Nanobody design against a globin domain-containing protein

The target is a globin domain-containing protein from Gammaproteobacteria: MNTVALFNDSFEKCLHGRYSTFFERFYRNFEQRQPEVRRMFQGTDVQRRYDMFEESILILVDYSANGTASENLERLATLHTSKGATPEMFDEWMDALIQTLREVDPQFDDNAEFAWRDILSTGLEYLKNSARVAIQKSS

The starting nanobody, numbered sequentially along its chain: QVQLQESGGGLVEAGGSLRLSCLGSGLDSNGGNTGWFRQAPGKEREFVASINGINSSTNYADSVKGRFTISRDNAKNTVYLQMSSLKPEDTAVYYCAGRTPDLSVVWGQGTQVTVSS

A model of the two together, with the target as the first chain:
């Protein structure tokens, strides 16, 4: 099965129209992996955080498809580094996302996990590199 | 036709090292990832590491960070998993996965790694 088709199927089943349930479970899982996440998003209302979460995924998908950094991806990188995001936090973000997809979709399998990691990984690496550069400059 | 073949598994003592190879020809040359997954008896298959076919960016599961290194040699159509400081918990069948030019997922048949205490 095509990785794009696997990704789109999971996205439609889990995220589109089901944001509150999925998002609450995702952030619980993410905060368990990285307790600093709670502080990082303090002061942002819940609906805005839902919108930012979905927007982040779509920006990463766009980067994977086009191979060049968009203004939106650069803004996403800057926002996260200004809040102190580390490369490790992006890895934990991906792992929490996969965990949550497996919890909410009984049909989510190893092919789907490969597809999600494959499609999002290059954009995620862009964000991780931006965090590495920011850390080096602050030292 | 794209096919993946794992090799390099075997029995090794705790603290030891082992290098796995994933031979794959015909994988997607347009930036697809090659990854390693593993499955211990009675458990679900889990992600271990991945490497991008063009920019060589890597990702690792937390349980293997600092101990395992993924690398690639395009001339040999091979992706390697160098495993160090092995623990009994690393005992599993190790599978590689890749992306075909038509964006499908392909899996190898697996290679057994057994870490004795």
């Amino acid at each position: 099965m095509n990785t794009v088709a696997l990704f789109n199927d999971s996205f439609e089943k889990c995220l589109h129209g089901r944001y509150s349930t999925f998002f609450e479970r995702f952030y619980r899982n993410f905060e368990q992996r990285q307790p600093e996440v709670r502080r990082m998003f303090q002061g942002t209302d819940v609906q805005r955080r839902y919108d930012m979460f979905e927007e982040s995924i779509l920006i990463l998908v766009d980067y994977s498809a086009n191979g060049t950094a968009s203004e939106n991806l650069e803004r996403l990188a800057t926002l996260h580094t200004s809040k102190g995001a580390t490369p490790e936090m992006f890895d934990e973000w991906m792992d929490a996302l996969i965990q949550t997809l497996r919890e909410v979709d009984p049909q989510f399998d190893d092919n789907a996990e490969f597809a999600w990691r494959d499609i999002l990984s290059t954009g995620l690496e862009y964000l991780k590199n931006s965090a590495r550069v920011a850390i080096q400059k602050s030292s | 036709q794209v096919q993946l073949q794992e090799s390099g598994g075997g029995l090794v003592e705790a603290g030891g090292s082992l290098r796995l190879s994933c031979l794959g020809s015909g994988l997607d040359s347009n930036g697809g990832n090659t990854g390693w997954f593993r499955q211990a008896p009675g458990k679900e298959r889990e992600f271990v590491a991945s490497i991008n076919g063009i920019n060589s960016s890597t990702n690792y599961a937390d349980s293997v960070k600092g101990r395992f290194t993924i690398s690639r040699d395009n001339a040999k159509n091979t992706v390697y998993l160098q495993m160090s400081s092995l623990k009994p918990e690393d005992t599993a069948v190790y599978y590689c996965a890749g992306r075909t030019p038509d964006l499908s997922v392909v899996w190898g048949q697996g290679t057994q790694v057994t870490v004795s205490s």

All structures and effects on binding are predictions from modelled interfaces, not measurements.

Trial 1 is N55F: a far worse predicted binder than the starting design, which is the first reference. In the binder's CDR2, N55 only grazes target T122, whereas the phenylalanine rests against it. Elsewhere, binder N33 gains contact with target F114 but loses its side-chain hydrogen bonds to target D118, so fitting the ring may come at the expense of polar contacts. N55 stays.

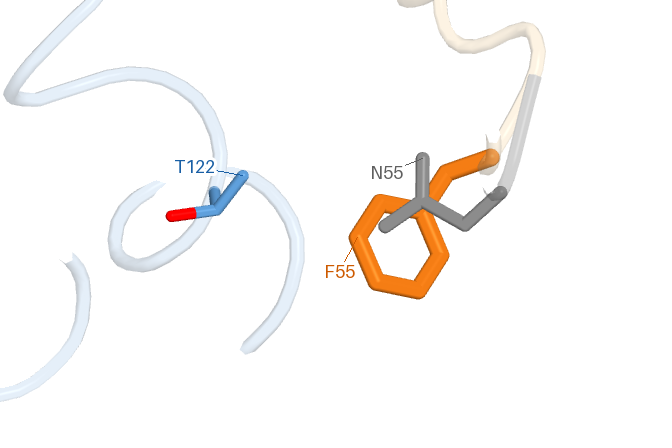
N55F beside target T122, with the old side chain in gray, the new one in orange and target residues in blue. Throughout, dashed lines are the polar contacts of just the one model drawn; the text follows the consensus of the predictions, so the two can differ.

Trial 2 makes R99P, and the reference is expected to remain much the better binder. R99 in CDR3 lies against target T3 and D118 and forms a salt bridge with the latter. The variant cannot be placed reliably on the target. Proline removes the charge and restricts the backbone, either of which could account for the loss.

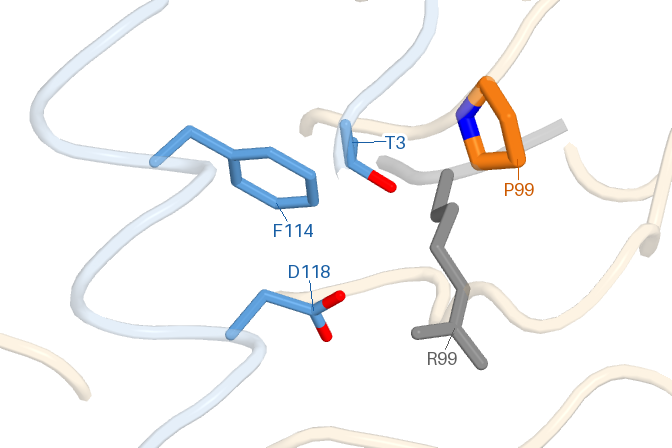
R99P with target T3, F114 and D118.

In trial 3, V105W makes predicted binding far weaker. The CDR3 valine sits against target F114, and with tryptophan no dependable binding arrangement emerges. The indole is probably too large for the space beside the target's ring. The reference is unchanged.

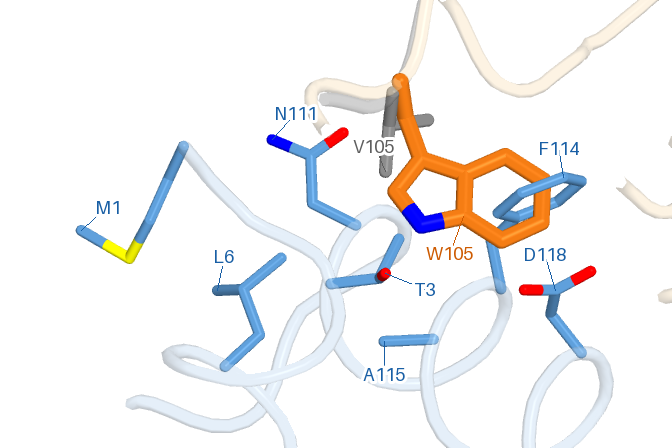
V105W laid onto the earlier design's pose, with target residues including T3, N111 and F114.

Trial 4 is I54R: a better predicted binder. I54 in CDR2 has no consistent partner, and the arginine merely brushes target G67. Binder N33 gains contact with target F114 and a hydrogen bond to the backbone of target R117, while giving up its side-chain bonds to target D118. Binder F37 reaches target D110, and binder K65 loses its salt bridge with target D91. These mixed changes do not clearly explain the gain, though a polar residue may suit this position better than an unpartnered hydrophobic one. I54R is carried forward in the new reference.

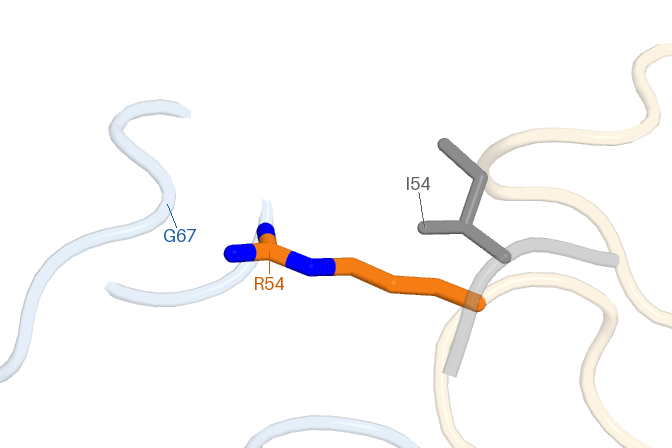
I54R near target G67.

With R99F in trial 5, the reference is predicted to bind far better than the variant. Binder R99, which now touches target F114 as well as T3 and D118, gives way to a ring, and the model finds no convincing complex. Phenylalanine is rigid and uncharged, so it probably cannot follow the arginine's path, and it cannot replace the salt bridge.

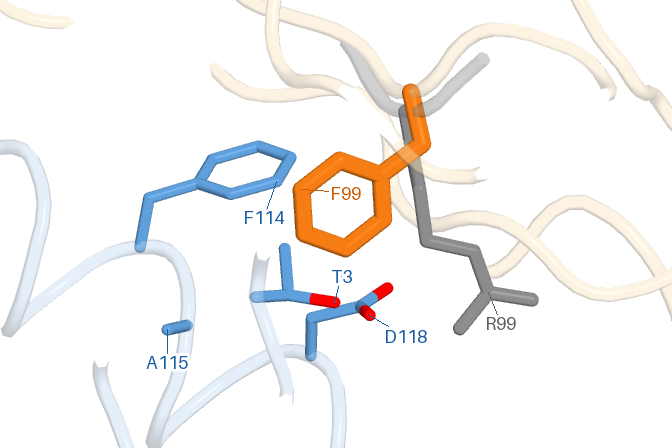
R99F laid onto the earlier design's pose, with target T3, F114, A115 and D118.

In trial 6, N33T leaves predicted binding about the same. In CDR1, the threonine keeps the packing against target F114 and D118 and the hydrogen bond from its own backbone to D118. It trades the asparagine's bonds to target S121 and the R117 backbone for a side-chain bond to D118. Binder N52 and S57 gain hydrogen bonds to target T122 and E125, respectively, while binder N59 loses its bond to target D91. The exchanges appear to cancel, and the replacement is not kept.

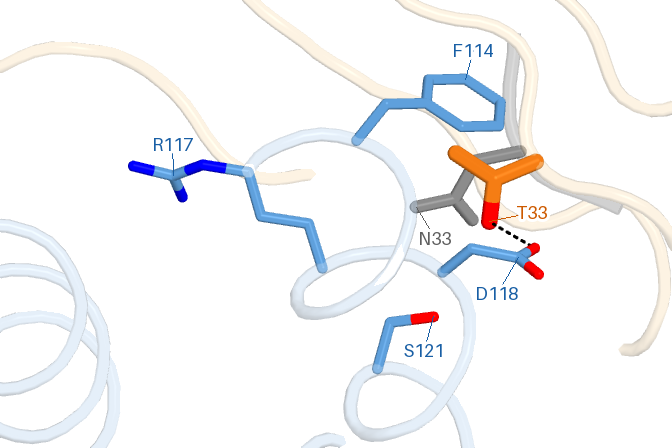
N33T with target F114, R117, D118 and S121.

Trial 7 is V105I: a better binder in the prediction. The isoleucine retains the valine's backbone hydrogen bond with target M1 and its contact with F114, and also reaches target T3 and N111. An extra methyl group seems to fill spare room while preserving the branched shape. In CDR2, R54 gains hydrogen bonds to the backbone of target Y63 and S64, and N52 meets target T122, although framework F37 leaves target E113. The reference now carries I54R/V105I.

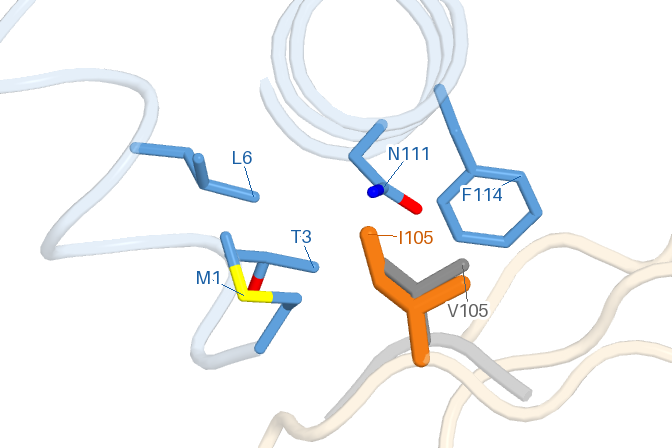
V105I among target M1, T3, L6, N111 and F114.

Trial 8 combines G98F/I105T, leaving the reference the better predicted binder by a wide margin. In the reference CDR3, G98 lightly touches target F114 and I105 nestles among target T3, N111 and F114. The variant has no reliable placement. A ring at 98 may crowd the loop, and threonine offers less hydrophobic surface at 105, but this trial cannot separate their effects.

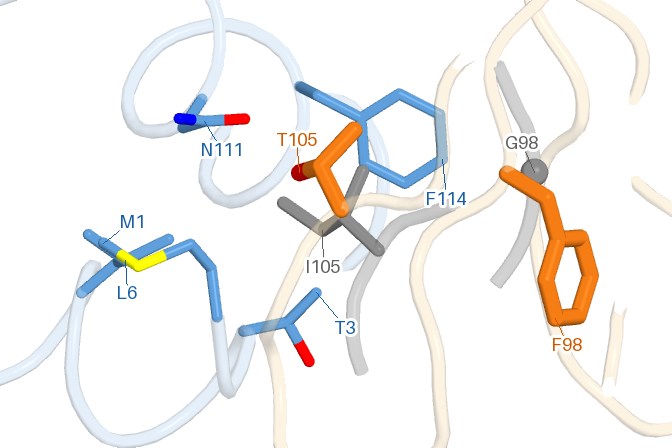
G98F/I105T laid onto the earlier design's pose, with target residues including T3, N111 and F114.

In trial 9, G98L makes modelled binding much weaker. Like the glycine, the leucine only skims target F114. Meanwhile, binder N33 loses contact with F114, binder N52 with target T122, and binder R54 with the backbone of target Y63. The added bulk appears to disturb neighbouring loops without providing useful packing, and G98 stays.

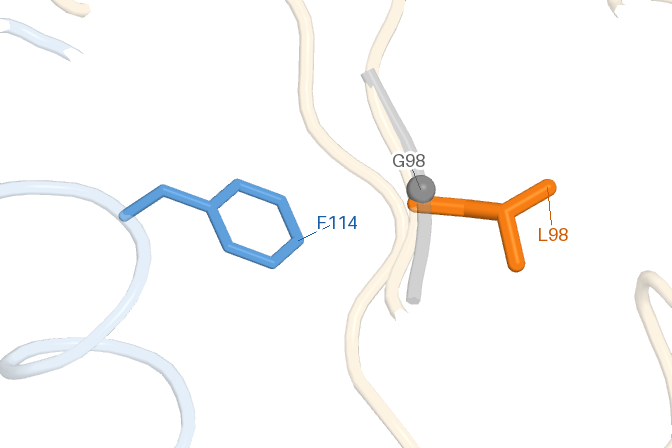
G98L beside target F114.

Trial 10 is R99S: a far worse predicted binder. The serine still touches target F114 but lacks the arginine's contacts with target T3 and D118, including the salt bridge. Binder R54 and N55 also lose their contacts with target T122. A short polar side chain seems to supply neither the reach nor the charge this site favors, and the reference stands.

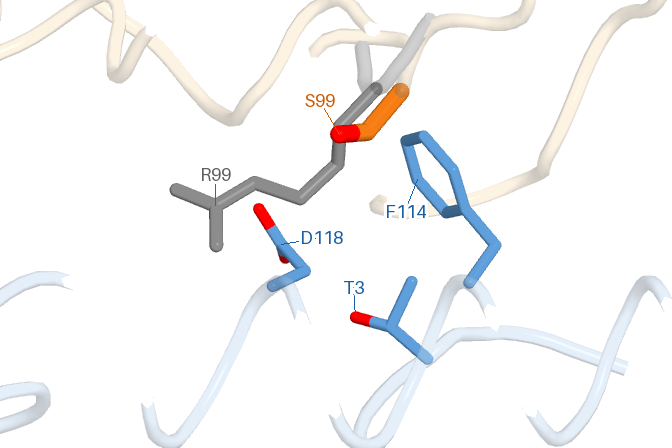
R99S with target T3, F114 and D118.

Trial 11 introduces N59R, and the reference is expected to outperform it greatly. This CDR2 position exchanges a hydrogen bond to target D91 for a salt bridge and gains contact with target L124. However, the new positive charge lies close to target K128, and binder N33, F37 and N52 all lose some packing. Repulsion and these losses plausibly outweigh the new ion pair.

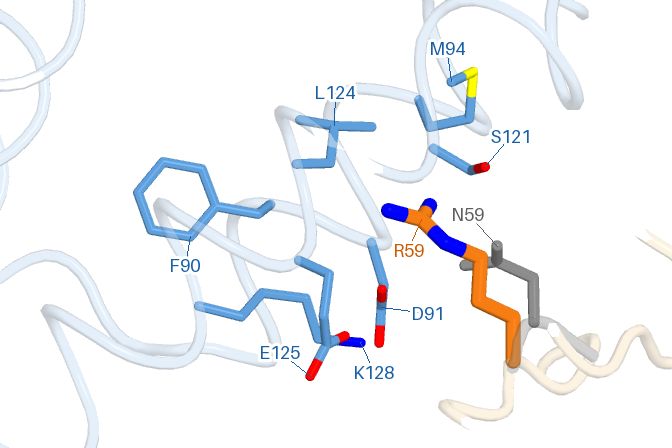
N59R with target residues including D91, L124 and K128.

In trial 12, I105M makes predicted binding far weaker. Binder I105 fits against target T3, N111 and F114, whereas the methionine variant yields no trustworthy complex. Methionine is hydrophobic too, but longer and more flexible. Together with V105W, this suggests that the site prefers a compact, branched side chain, and I105 stays.

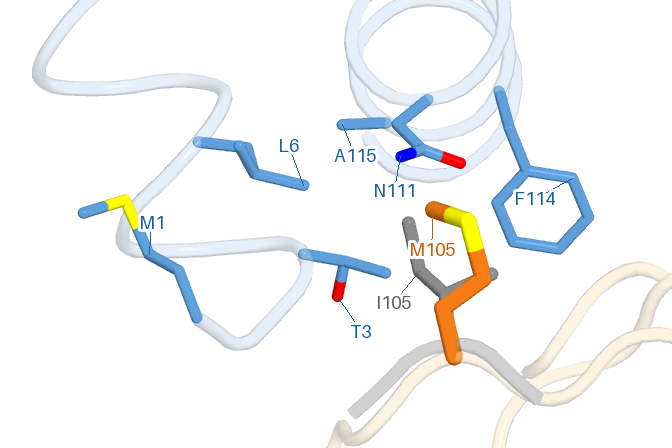
I105M with target residues including T3, N111 and F114.

Trial 13 is R99I: a worse predicted binder, and it is not kept. The isoleucine preserves packing against target T3, F114 and D118 but cannot form the salt bridge. Binder R54 and N55 also lose hydrogen bonds to the target's backbone. The retained packing may explain why the loss is milder than with other replacements at 99, while the remaining deficit suggests that the charge matters.

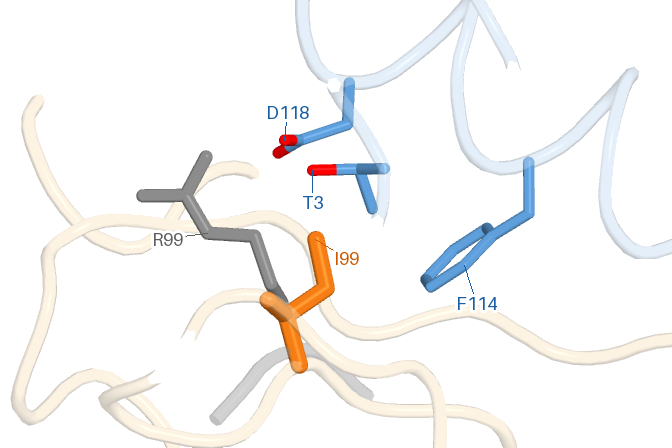
R99I with target T3, F114 and D118.

With G31Q/G32A in trial 14, the reference remains by far the better predicted binder. In CDR1, position 31 has no stable target contact before or after, and the alanine loses the faint contact of G32 with target D118. Binder N33 swaps its backbone hydrogen bond to D118 for a side-chain one and comes away from target F114. One or both glycines may allow the loop shape that positions residue 33.

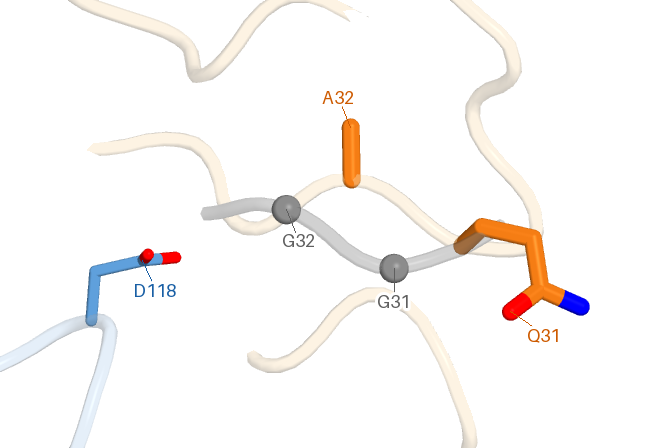
G31Q/G32A near target D118.

In trial 15, N33I/S57G makes predicted binding stronger. Binder I33 gives up the asparagine's hydrogen bonds to target R117 and S121, but lies against R117 as well as F114 and D118 and keeps its backbone bond to D118. In CDR2, G57 loses the serine's hydrogen bond to target E125 and hardly meets that residue, while N52 gains a hydrogen bond to target T122. Hydrophobic packing at 33 or backbone freedom at 57 could be responsible, as neither replacement is tested alone. Both enter the reference.

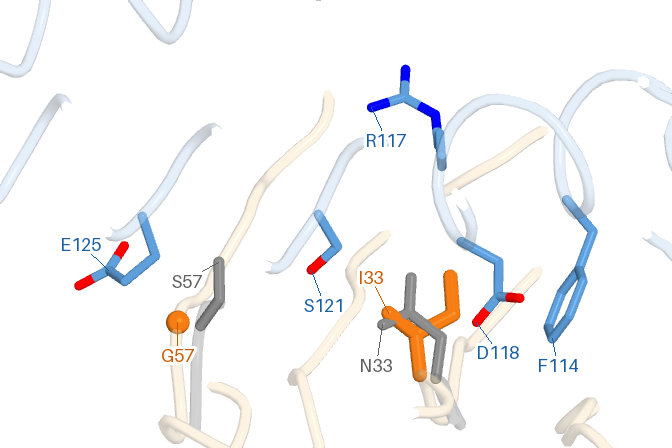
N33I/S57G with target F114, R117, D118, S121 and E125.

Trial 16 makes D102I, and the reference is predicted to bind far better. D102 in CDR3 has only a glancing contact with target N2, yet the variant settles into no reliable position. The contacts do not explain so large a loss, though the aspartate may support the loop's shape or suit exposure to water.

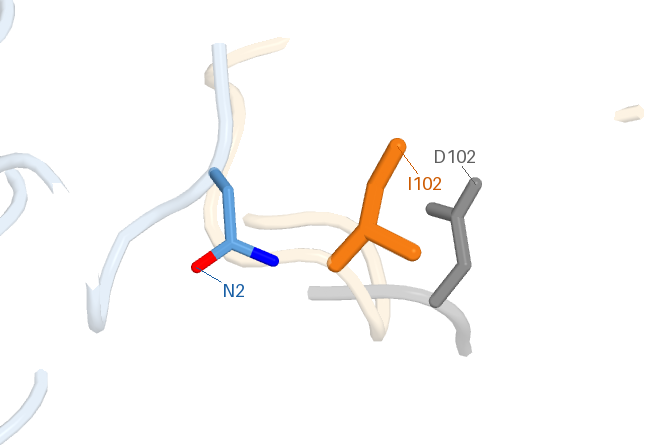
D102I laid onto the earlier design's pose, near target N2.

In trial 17, G35A makes essentially no difference to predicted binding. The alanine in CDR1 rests on target F114, which the glycine scarcely reaches, while binder F37 shifts its contact from F114 to target E113. The new packing seems to substitute for the old, and the replacement is not kept.

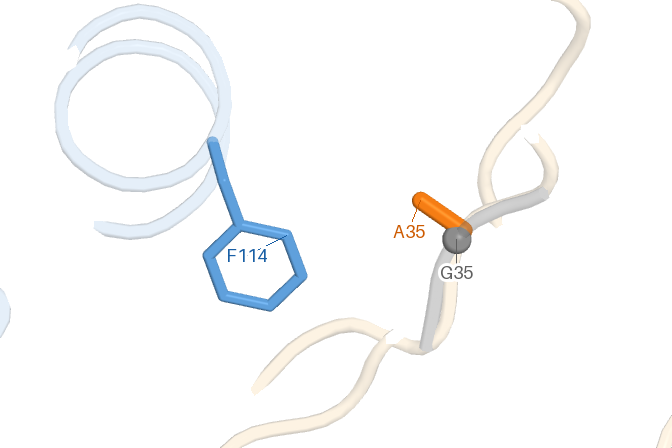
G35A beside target F114.

The best design overall carries N33I/I54R/S57G/V105I. Its interface is modelled with confidence, and it is predicted to bind far better than the starting nanobody.

Its sequence is: QVQLQESGGGLVEAGGSLRLSCLGSGLDSNGGITGWFRQAPGKEREFVASINGRNSGTNYADSVKGRFTISRDNAKNTVYLQMSSLKPEDTAVYYCAGRTPDLSIVWGQGTQVTVSS

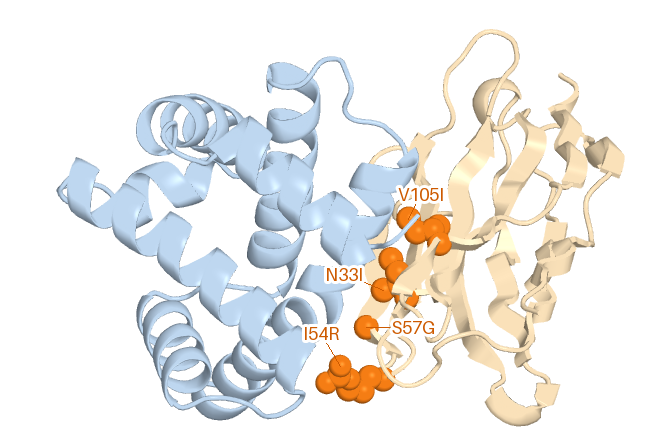
The whole final complex, with the target in pale blue, the binder in pale orange and the side chains that differ from the start as orange spheres.

The predictions favor a binder that surrounds target F114 with closely fitting side chains and pairs a positive charge with target D118. Binder I33, F37, A97, R99 and I105 provide that packing. Position 99 does best with arginine, which combines reach with the salt bridge, and position 105 with isoleucine, which extends to target T3 and N111. Position 33 accepts asparagine, threonine or, alongside G57, isoleucine, each keeping its backbone hydrogen bond to target D118.

Around this core, the favored design holds the target's N terminus through the backbones of binder L103 and I105. Framework R45 and W107 engage target D110, and framework F47 covers target E113 and R117. CDR2 offers polar side chains to the region of target S121, T122 and E125, with arginine preferred to isoleucine at binder position 54.

The predictions argue against replacing binder R99, putting long or bulky residues at 105, adding bulk at G98, or changing G31 and G32 together. They also disfavor phenylalanine at 55, isoleucine at 102, and arginine at 59, where its charge approaches target K128.